User: The target is a Macro domain-containing protein: MDFREIQQDLFAMDDHYTLAHCISADARMGAGIAVQFRQRFGLEILQEQAQQEPLEIGQCYSVGRTLNLVTKAKFSNKPTYQSFTRAVESMRDICVRDGLNKLAMPQIGCGLDRLKWDKVRGIIQDAFAETDVEIVVCTL
The starting nanobody, numbered sequentially along its chain: QVQLVESGGGLVRTGGSLRLSCAASGSSLSRYLVKWYRQAPGLQREWIATILPKDRSAYASSVEGRFTGSRENEETVYLYLNNLEPEDTAVYYCEVQSLKTGEYYWGQGTQVTVSS

Folding the sequences together gives this model.
Amino acid sequence: MDFREIQQDLFAMDDHYTLAHCISADARMGAGIAVQFRQRFGLEILQEQAQQEPLEIGQCYSVGRTLNLVTKAKFSNKPTYQSFTRAVESMRDICVRDGLNKLAMPQIGCGLDRLKWDKVRGIIQDAFAETDVEIVVCTL
Amino acid sequence: QVQLVESGGGLVRTGGSLRLSCAASGSSLSRYLVKWYRQAPGLQREWIATILPKDRSAYASSVEGRFTGSRENEETVYLYLNNLEPEDTAVYYCEVQSLKTGEYYWGQGTQVTVSS
Repeated sequence: MDFREIQQDLFAMDDHYTLAHCISADARMGAGIAVQFRQRFGLEILQEQAQQEPLEIGQCYSVGRTLNLVTKAKFSNKPTYQSFTRAVESMRDICVRDGLNKLAMPQIGCGLDRLKWDKVRGIIQDAFAETDVEIVVCTL
Repeated sequence: QVQLVESGGGLVRTGGSLRLSCAASGSSLSRYLVKWYRQAPGLQREWIATILPKDRSAYASSVEGRFTGSRENEETVYLYLNNLEPEDTAVYYCEVQSLKTGEYYWGQGTQVTVSS
């Protein structure tokens, strides 16, 4: 695993990078960076599924160029470190299975979700420790 | 649990066309994300398409405009490969993810070879 934190617009990363973000099981994607993901990448299939039955907390859903980590039940809820960790491990498994070796993300689980970056960084690094995945964390 | 079989690969000349299929015997794919990947020898797997209902499919830039996915029934998804180039030579894989559980299932792959 190669892990870097850079000042960069996430959406300016070249198309070899798979882009990750966190969502709720209701797939609302109504605030924060998730709005940009929904608008740019056509994530309506996740929202349509959530209208019938919620997405599975602790799973990551791979839609096109995006990885969508389900970390909490409702849009207004907060994730736990446990639900976040399960979703990150699910994302790692997708990356290994599908040969996705270039991954870019914001400081996922932080900001509105209120997880601490130092701990989140450790969770990500531990989950990917035995992989060859390049991880770039983008901040503005 | 879903059992998947890819088929429709073969040898074709540059500029030719093929239709790949991904069939789920005895199971519906209506509540699954369906994706196509390919892998050429010595290269990493490449996502090429996510096949969504109602013509909402997404494609990698390398194949957009040439490849078209279709959900023709609840058990089978197709990928139409047009204007094939030698660089499209690879094993093509169908992979599904349950929207309900997030679990993955995949097939064995089908070989596509594009000759000059």

Advisor: All structures and effects on binding described here come from computation rather than experiment.

User: What does R31N/P53V/R56H do to the nanobody?

Advisor: Predicted binding is greatly reduced. Two salt bridges disappear, from binder Arg31 in CDR1 to target Glu53 and from binder Arg56 in CDR2 to target Glu44. The new Val53 rests against target Ile45, which apparently cannot compensate. The starting sequence remains the working design.

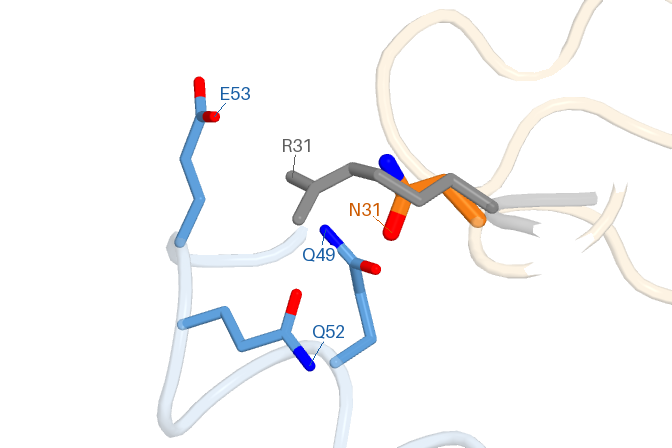
R31N beside target Gln49, Gln52 and Glu53, with the old side chain gray, the new one orange and target residues blue. Only one of the repeated predictions is pictured each time, with dashes for its possible hydrogen bonds; some don't hold up in repeat predictions, and the text doesn't count them.

User: What about R31I/L33P/G102K?

Advisor: The modelled interface deteriorates sharply, and no reliable pose emerges. Binder Leu33 in CDR1 normally lies against target Ile45, Tyr61 and Val63. Proline could lose that packing and distort the backbone, though the three changes cannot be separated.

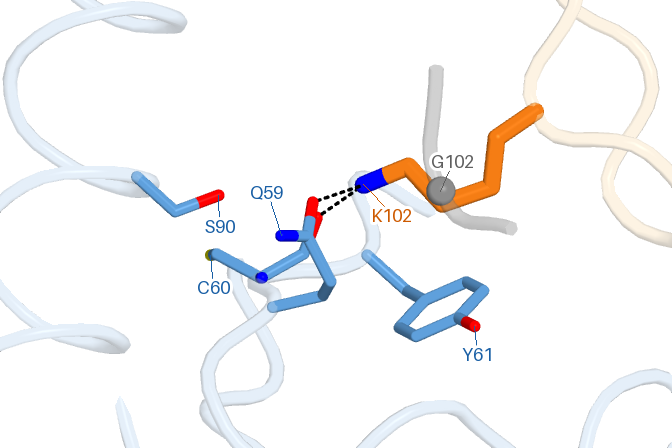
G102K with target Gln59, Cys60, Tyr61 and Ser90.

User: And L52S/R56M/G102Q?

Advisor: This variant is predicted to weaken binding substantially. In the binder, Ser52 gives up leucine's contact with target Ile45, and Met56 touches target Glu44 without a salt bridge. Binder Gln102 hydrogen-bonds to the target's Cys60 backbone, but the pose shifts, costing binder Lys35 its salt bridge to target Asp98 and binder Leu33 its contact with target Tyr61.

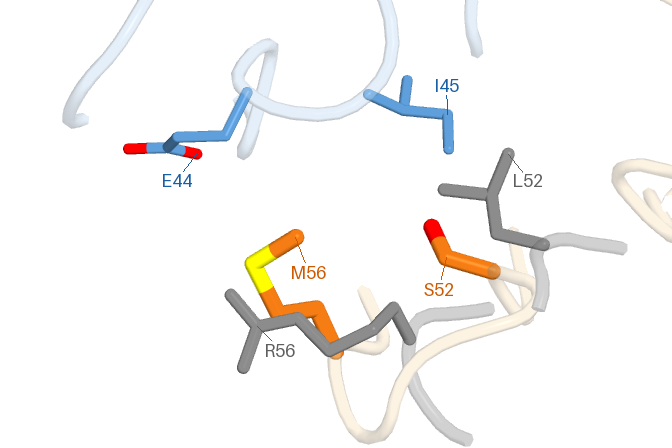
R56M and L52S with target Glu44 and Ile45.

User: What happens with L33Y alone?

Advisor: It is predicted to be strongly deleterious, with no dependable placement of the nanobody. Leucine fits against the target's hydrophobic Ile45, Tyr61 and Val63, and tyrosine's larger ring and polar tip probably cannot be accommodated there.

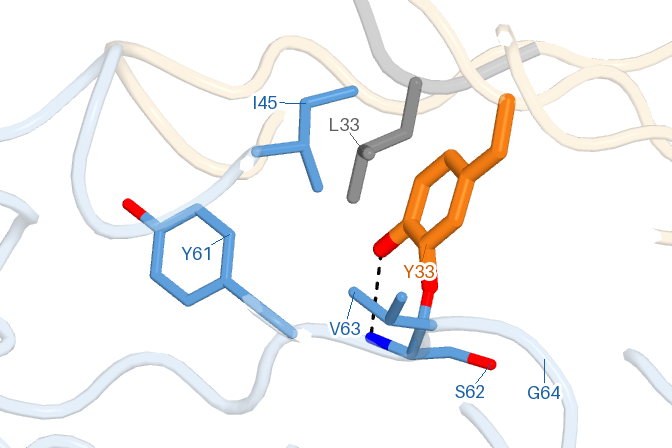
L33Y with target Ile45, Tyr61, Ser62, Val63 and Gly64.

User: How does L33A/T50L/K100L fare?

Advisor: Predicted binding falls steeply, and the pose is uncertain. Alanine shortens the hydrophobic side chain at binder position 33. The leucines remove the groups with which binder Thr50 bonds to the target's Gly64 backbone and binder Lys100 pairs with target Glu53. Any of these could matter.

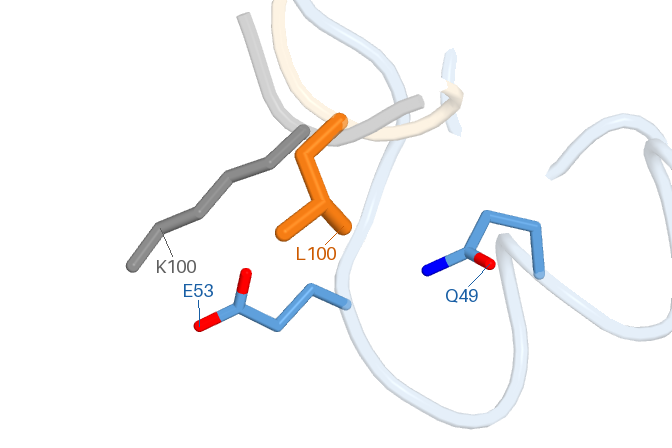
K100L with target Gln49 and Glu53.

User: And L52F/L99Y/G102M?

Advisor: These changes are predicted to destabilize the complex severely, leaving no trustworthy pose. Binder Leu52 and Leu99 both sit against target Ile45, with the latter also touching target Gln49 and Tyr61. Two aromatic rings and an added methionine may crowd this surface.

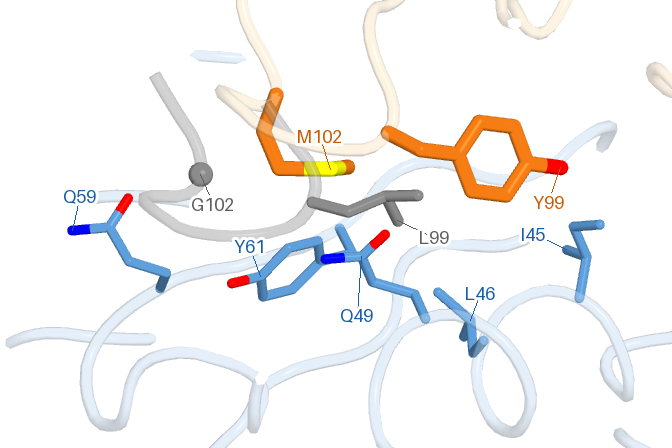
L99Y and G102M with target Ile45, Leu46, Gln49, Gln59 and Tyr61.

User: What does R31K do?

Advisor: Predicted binding is essentially unchanged. Lysine keeps the charge but loses the salt bridge to target Glu53, only grazing target Gln49 and Gln52. That bridge therefore seems dispensable. The working design keeps arginine.

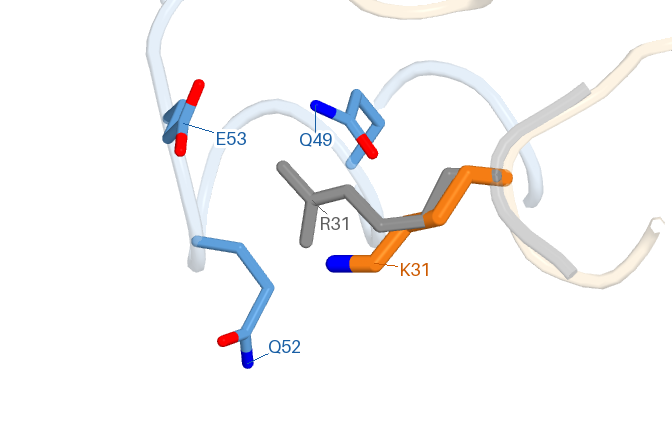
R31K with target Gln49, Gln52 and Glu53.

User: What about L52I/G102A/Y104F?

Advisor: The modelled interface improves. In CDR3, Ala102 settles against target Gln59 and Tyr61, which glycine hardly reached, and Phe104 keeps tyrosine's packing on target Ile94 and Arg97. Binder Ile52 leaves target Ile45 and just brushes Val63, while binder Gln44 loses its hydrogen bond to target Asn101. The added methyl at 102 plausibly helps, but its effect is not isolated. All three changes enter the working design.

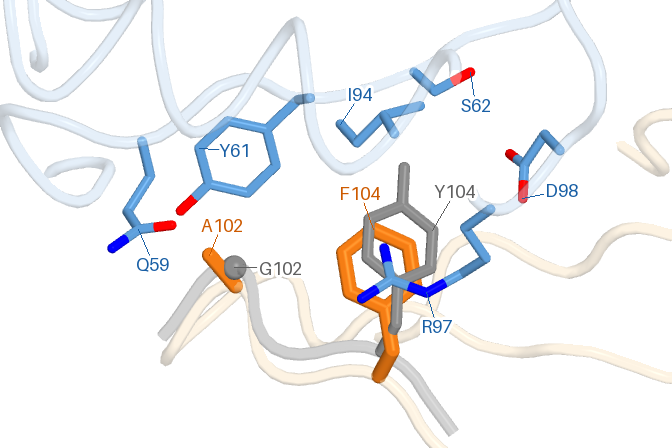
Y104F and G102A with target Gln59, Tyr61, Ser62, Ile94, Arg97 and Asp98.

User: On that background, what does Y32F/T50Q/A102I do?

Advisor: It is predicted to be neutral. Binder Gln50 hydrogen-bonds to the backbone of target Ser62 and Gly64, but binder Ile102 keeps only the target Gln59 contact, and binder Leu33 loses target Val63. Binder position 32 stays marginal to the interface. Gains and losses may cancel, and nothing is carried forward.

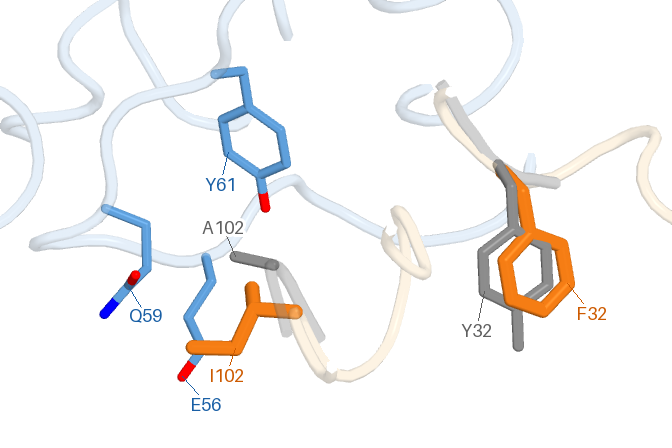
A102I and Y32F with target Glu56, Gln59 and Tyr61.

User: And F104E?

Advisor: Predicted binding is heavily reduced. Glutamate still touches target Ile94 and forms a salt bridge with target Arg97, but it also lies close to the negative charge of target Asp98. Repulsion and the loss of the ring's broad packing surface probably outweigh the new bridge.

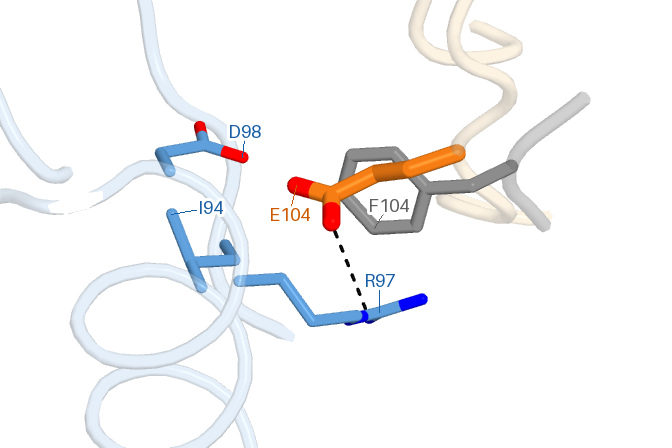
F104E with target Ile94, Arg97 and Asp98.

User: How about R31K/K35Q/A102P?

Advisor: The modelled interface deteriorates badly, and the pose moves. Binder Lys35 had a hydrogen bond to target Ser62 and a salt bridge to target Asp98, whereas glutamine bonds to the target's Gly64 backbone. Binder Tyr37 also lets go of target Asp98, and binder Lys31 and Pro102 make no lasting contact. Since R31K was neutral earlier, the other two changes are likelier causes.

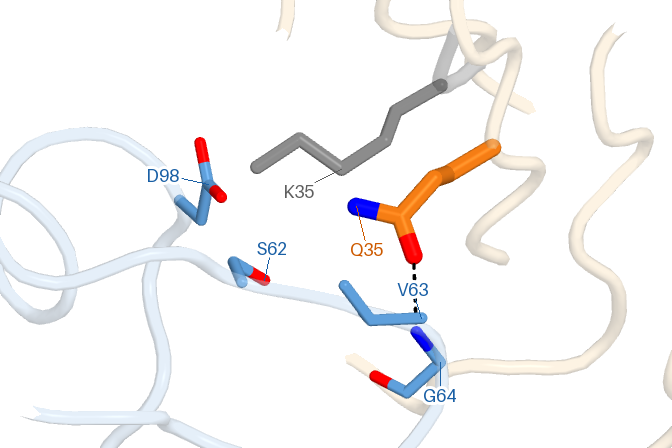
K35Q with target Ser62, Val63, Gly64 and Asp98.

User: What does R31D/L33K/L99Q give?

Advisor: It is predicted to be highly deleterious, and no convincing pose is found. Both binder leucines that cover target Ile45 and Tyr61 become charged or polar, a likely mismatch for that hydrophobic patch. The charge reversal at binder position 31 may contribute too.

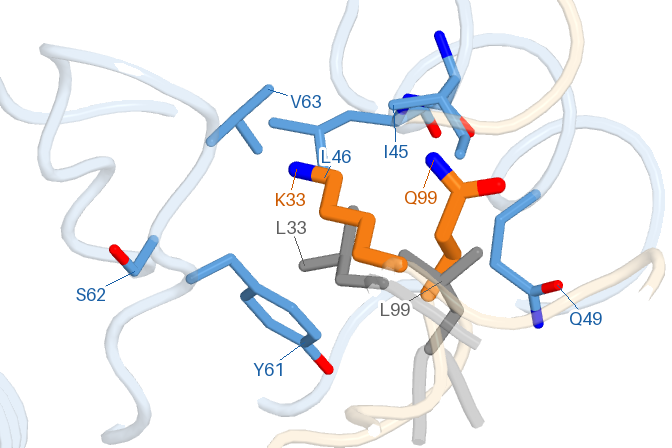
L33K and L99Q, laid onto the earlier design's pose, with target Ile45, Leu46, Gln49, Tyr61, Ser62 and Val63.

User: What about A58L?

Advisor: This change is predicted to strengthen binding. Alanine at this CDR2 position touches only target Gly64, while leucine also reaches target Val63, probably burying more hydrophobic surface. Elsewhere, binder Ile52 gains contact with target Ile45, binder Arg56 pairs with target Glu48, and binder Ser61 bonds to target Asp15, although binder Thr50 and Arg56 each lose some packing. Leu58 joins the working design.

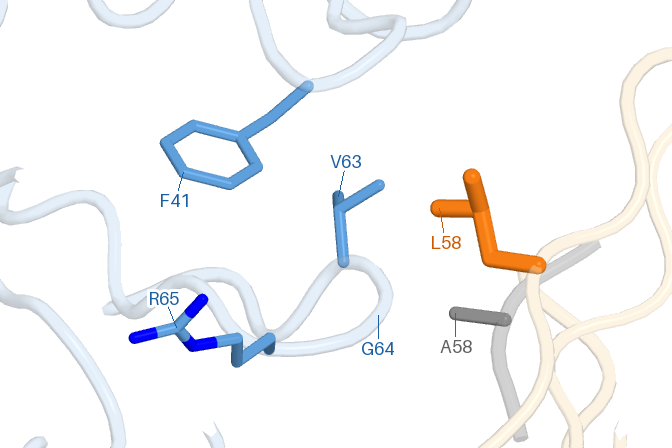
A58L with target Phe41, Val63, Gly64 and Arg65.

User: And S30T/K54R/L99I?

Advisor: Predicted binding is reduced. The backbone of binder Thr30 bonds to target Gln49, and binder Arg54 forms a salt bridge with target Glu48, where neither predecessor had a steady contact. Binder Ile99 trades target Ile45 for packing and a backbone hydrogen bond with target Tyr61. These mostly favorable-looking contacts do not explain the decline, and the variant is set aside.

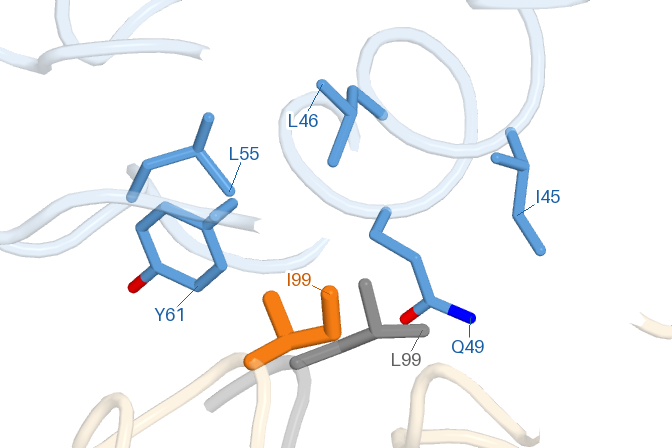
L99I with target Ile45, Leu46, Gln49, Leu55 and Tyr61.

User: What about P53G/K54R/L99I?

Advisor: This combination is predicted to stabilize the complex. Binder Ile99 now nestles against target Gln49, Leu55 and Tyr61, with a backbone hydrogen bond to the last. Binder Ser30 and Arg31 bond to target Gln49, and binder Leu33 reaches target Leu46, while binder Arg56 loses its bridge to target Glu48.

Binder Gly53 and Arg54 make no steady contact. Because the previous variant shares K54R/L99I, the difference lies in gaining Gly53, keeping Ser30, or both. Glycine may let CDR2 relax. All three changes pass into the working design.

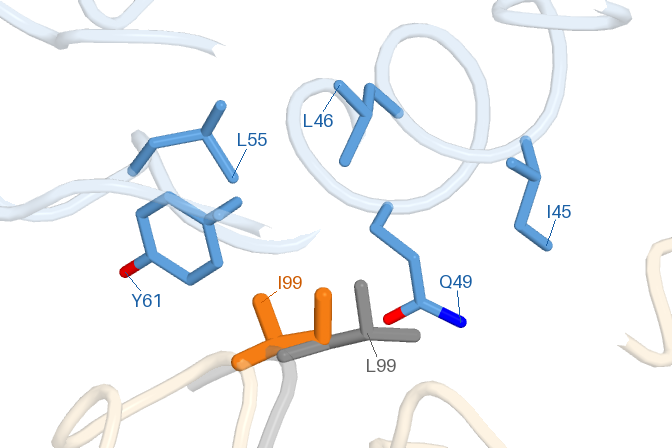
L99I with target Ile45, Leu46, Gln49, Leu55 and Tyr61.

User: What does L58Q do?

Advisor: It is predicted to weaken binding considerably. In the working design, binder Leu58 now lies against target Phe41. Glutamine replaces that packing with a hydrogen bond to the same residue's backbone, and binder Ser30 and Arg31 lose contacts with target Gln49 and Gln52. Together with A58L, this suggests the site rewards hydrophobic bulk.

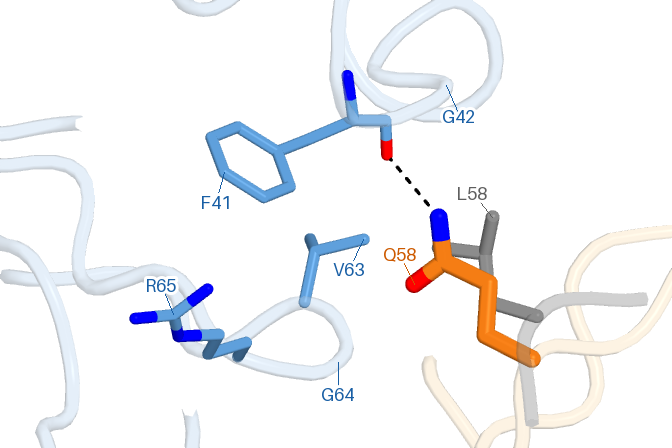
L58Q with target Phe41, Gly42, Val63, Gly64 and Arg65.

User: And L33D/Q97V/A102Y?

Advisor: The modelled interface deteriorates drastically, with no credible pose. Aspartate brings a charge to the hydrophobic site of binder Leu33. Valine cannot reproduce the hydrogen bonds from binder Gln97 to the backbone of target Cys60 and Ser62, and tyrosine may be too large at binder position 102. Their separate effects are unknown.

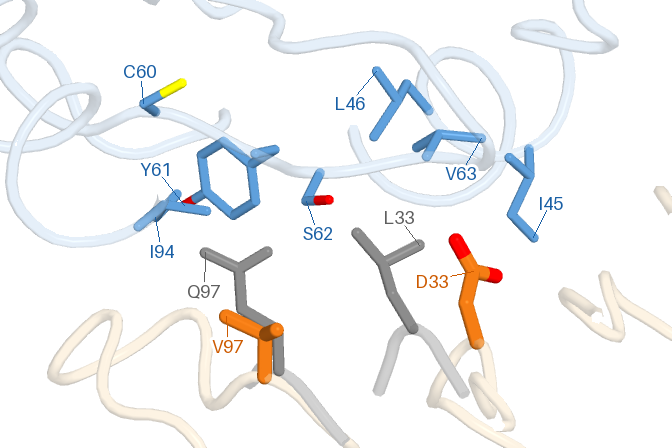
L33D and Q97V, laid onto the earlier design's pose, with target Ile45, Leu46, Cys60, Tyr61, Ser62, Val63 and Ile94.

User: How does T101Y fare?

Advisor: Predicted binding is greatly reduced, and the nanobody's position becomes uncertain. Binder Thr101 only skims target Gln59, so its contacts do not account for this. A large ring might disturb the shape of CDR3.

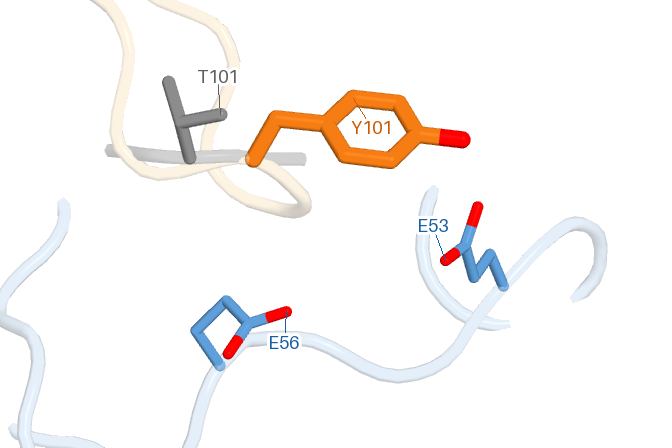
T101Y, laid onto the earlier design's pose, with target Glu53 and Glu56.

User: Which design comes out best overall?

Advisor: The working design carrying L52I/P53G/K54R/A58L/L99I/G102A/Y104F. Its predicted binding is much improved over the start, and its interface is modelled with confidence.

Its sequence is: QVQLVESGGGLVRTGGSLRLSCAASGSSLSRYLVKWYRQAPGLQREWIATIIGRDRSLYASSVEGRFTGSRENEETVYLYLNNLEPEDTAVYYCEVQSIKTAEFYWGQGTQVTVSS

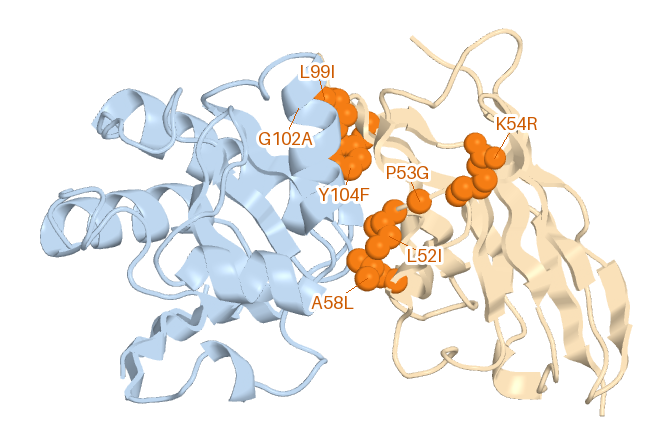
The whole final complex, with the target pale blue, the binder pale orange and side chains that differ from the start as orange spheres.

User: What does this target want from a binder?

Advisor: The predictions favor aliphatic side chains over the target's Ile45, Leu46, Leu55, Tyr61 and Val63, supplied by binder Leu33, Ile52 and Ile99. Every variant that replaces Leu33 loses a reliable pose, although only tyrosine is tested alone. On the flanks, they favor leucine at binder position 58, near target Phe41 and Val63, and an aromatic ring at 104, against target Ile94 and Arg97. Alanine suits binder position 102, beside target Gln59 and Tyr61, and isoleucine appears tolerable there.

The best model also keeps polar partners for the target's Cys60 to Gly64 stretch in binder Lys35, Thr50 and Gln97. Binder Tyr37 and Arg45 engage target Asp98, and binder Ser30 and Arg31 meet target Gln49.

The predictions argue against tyrosine at binder positions 33 and 101, glutamine at 58 and glutamate at 104. At the last two sites, a new hydrogen bond or salt bridge appears to be a poor trade for hydrophobic packing.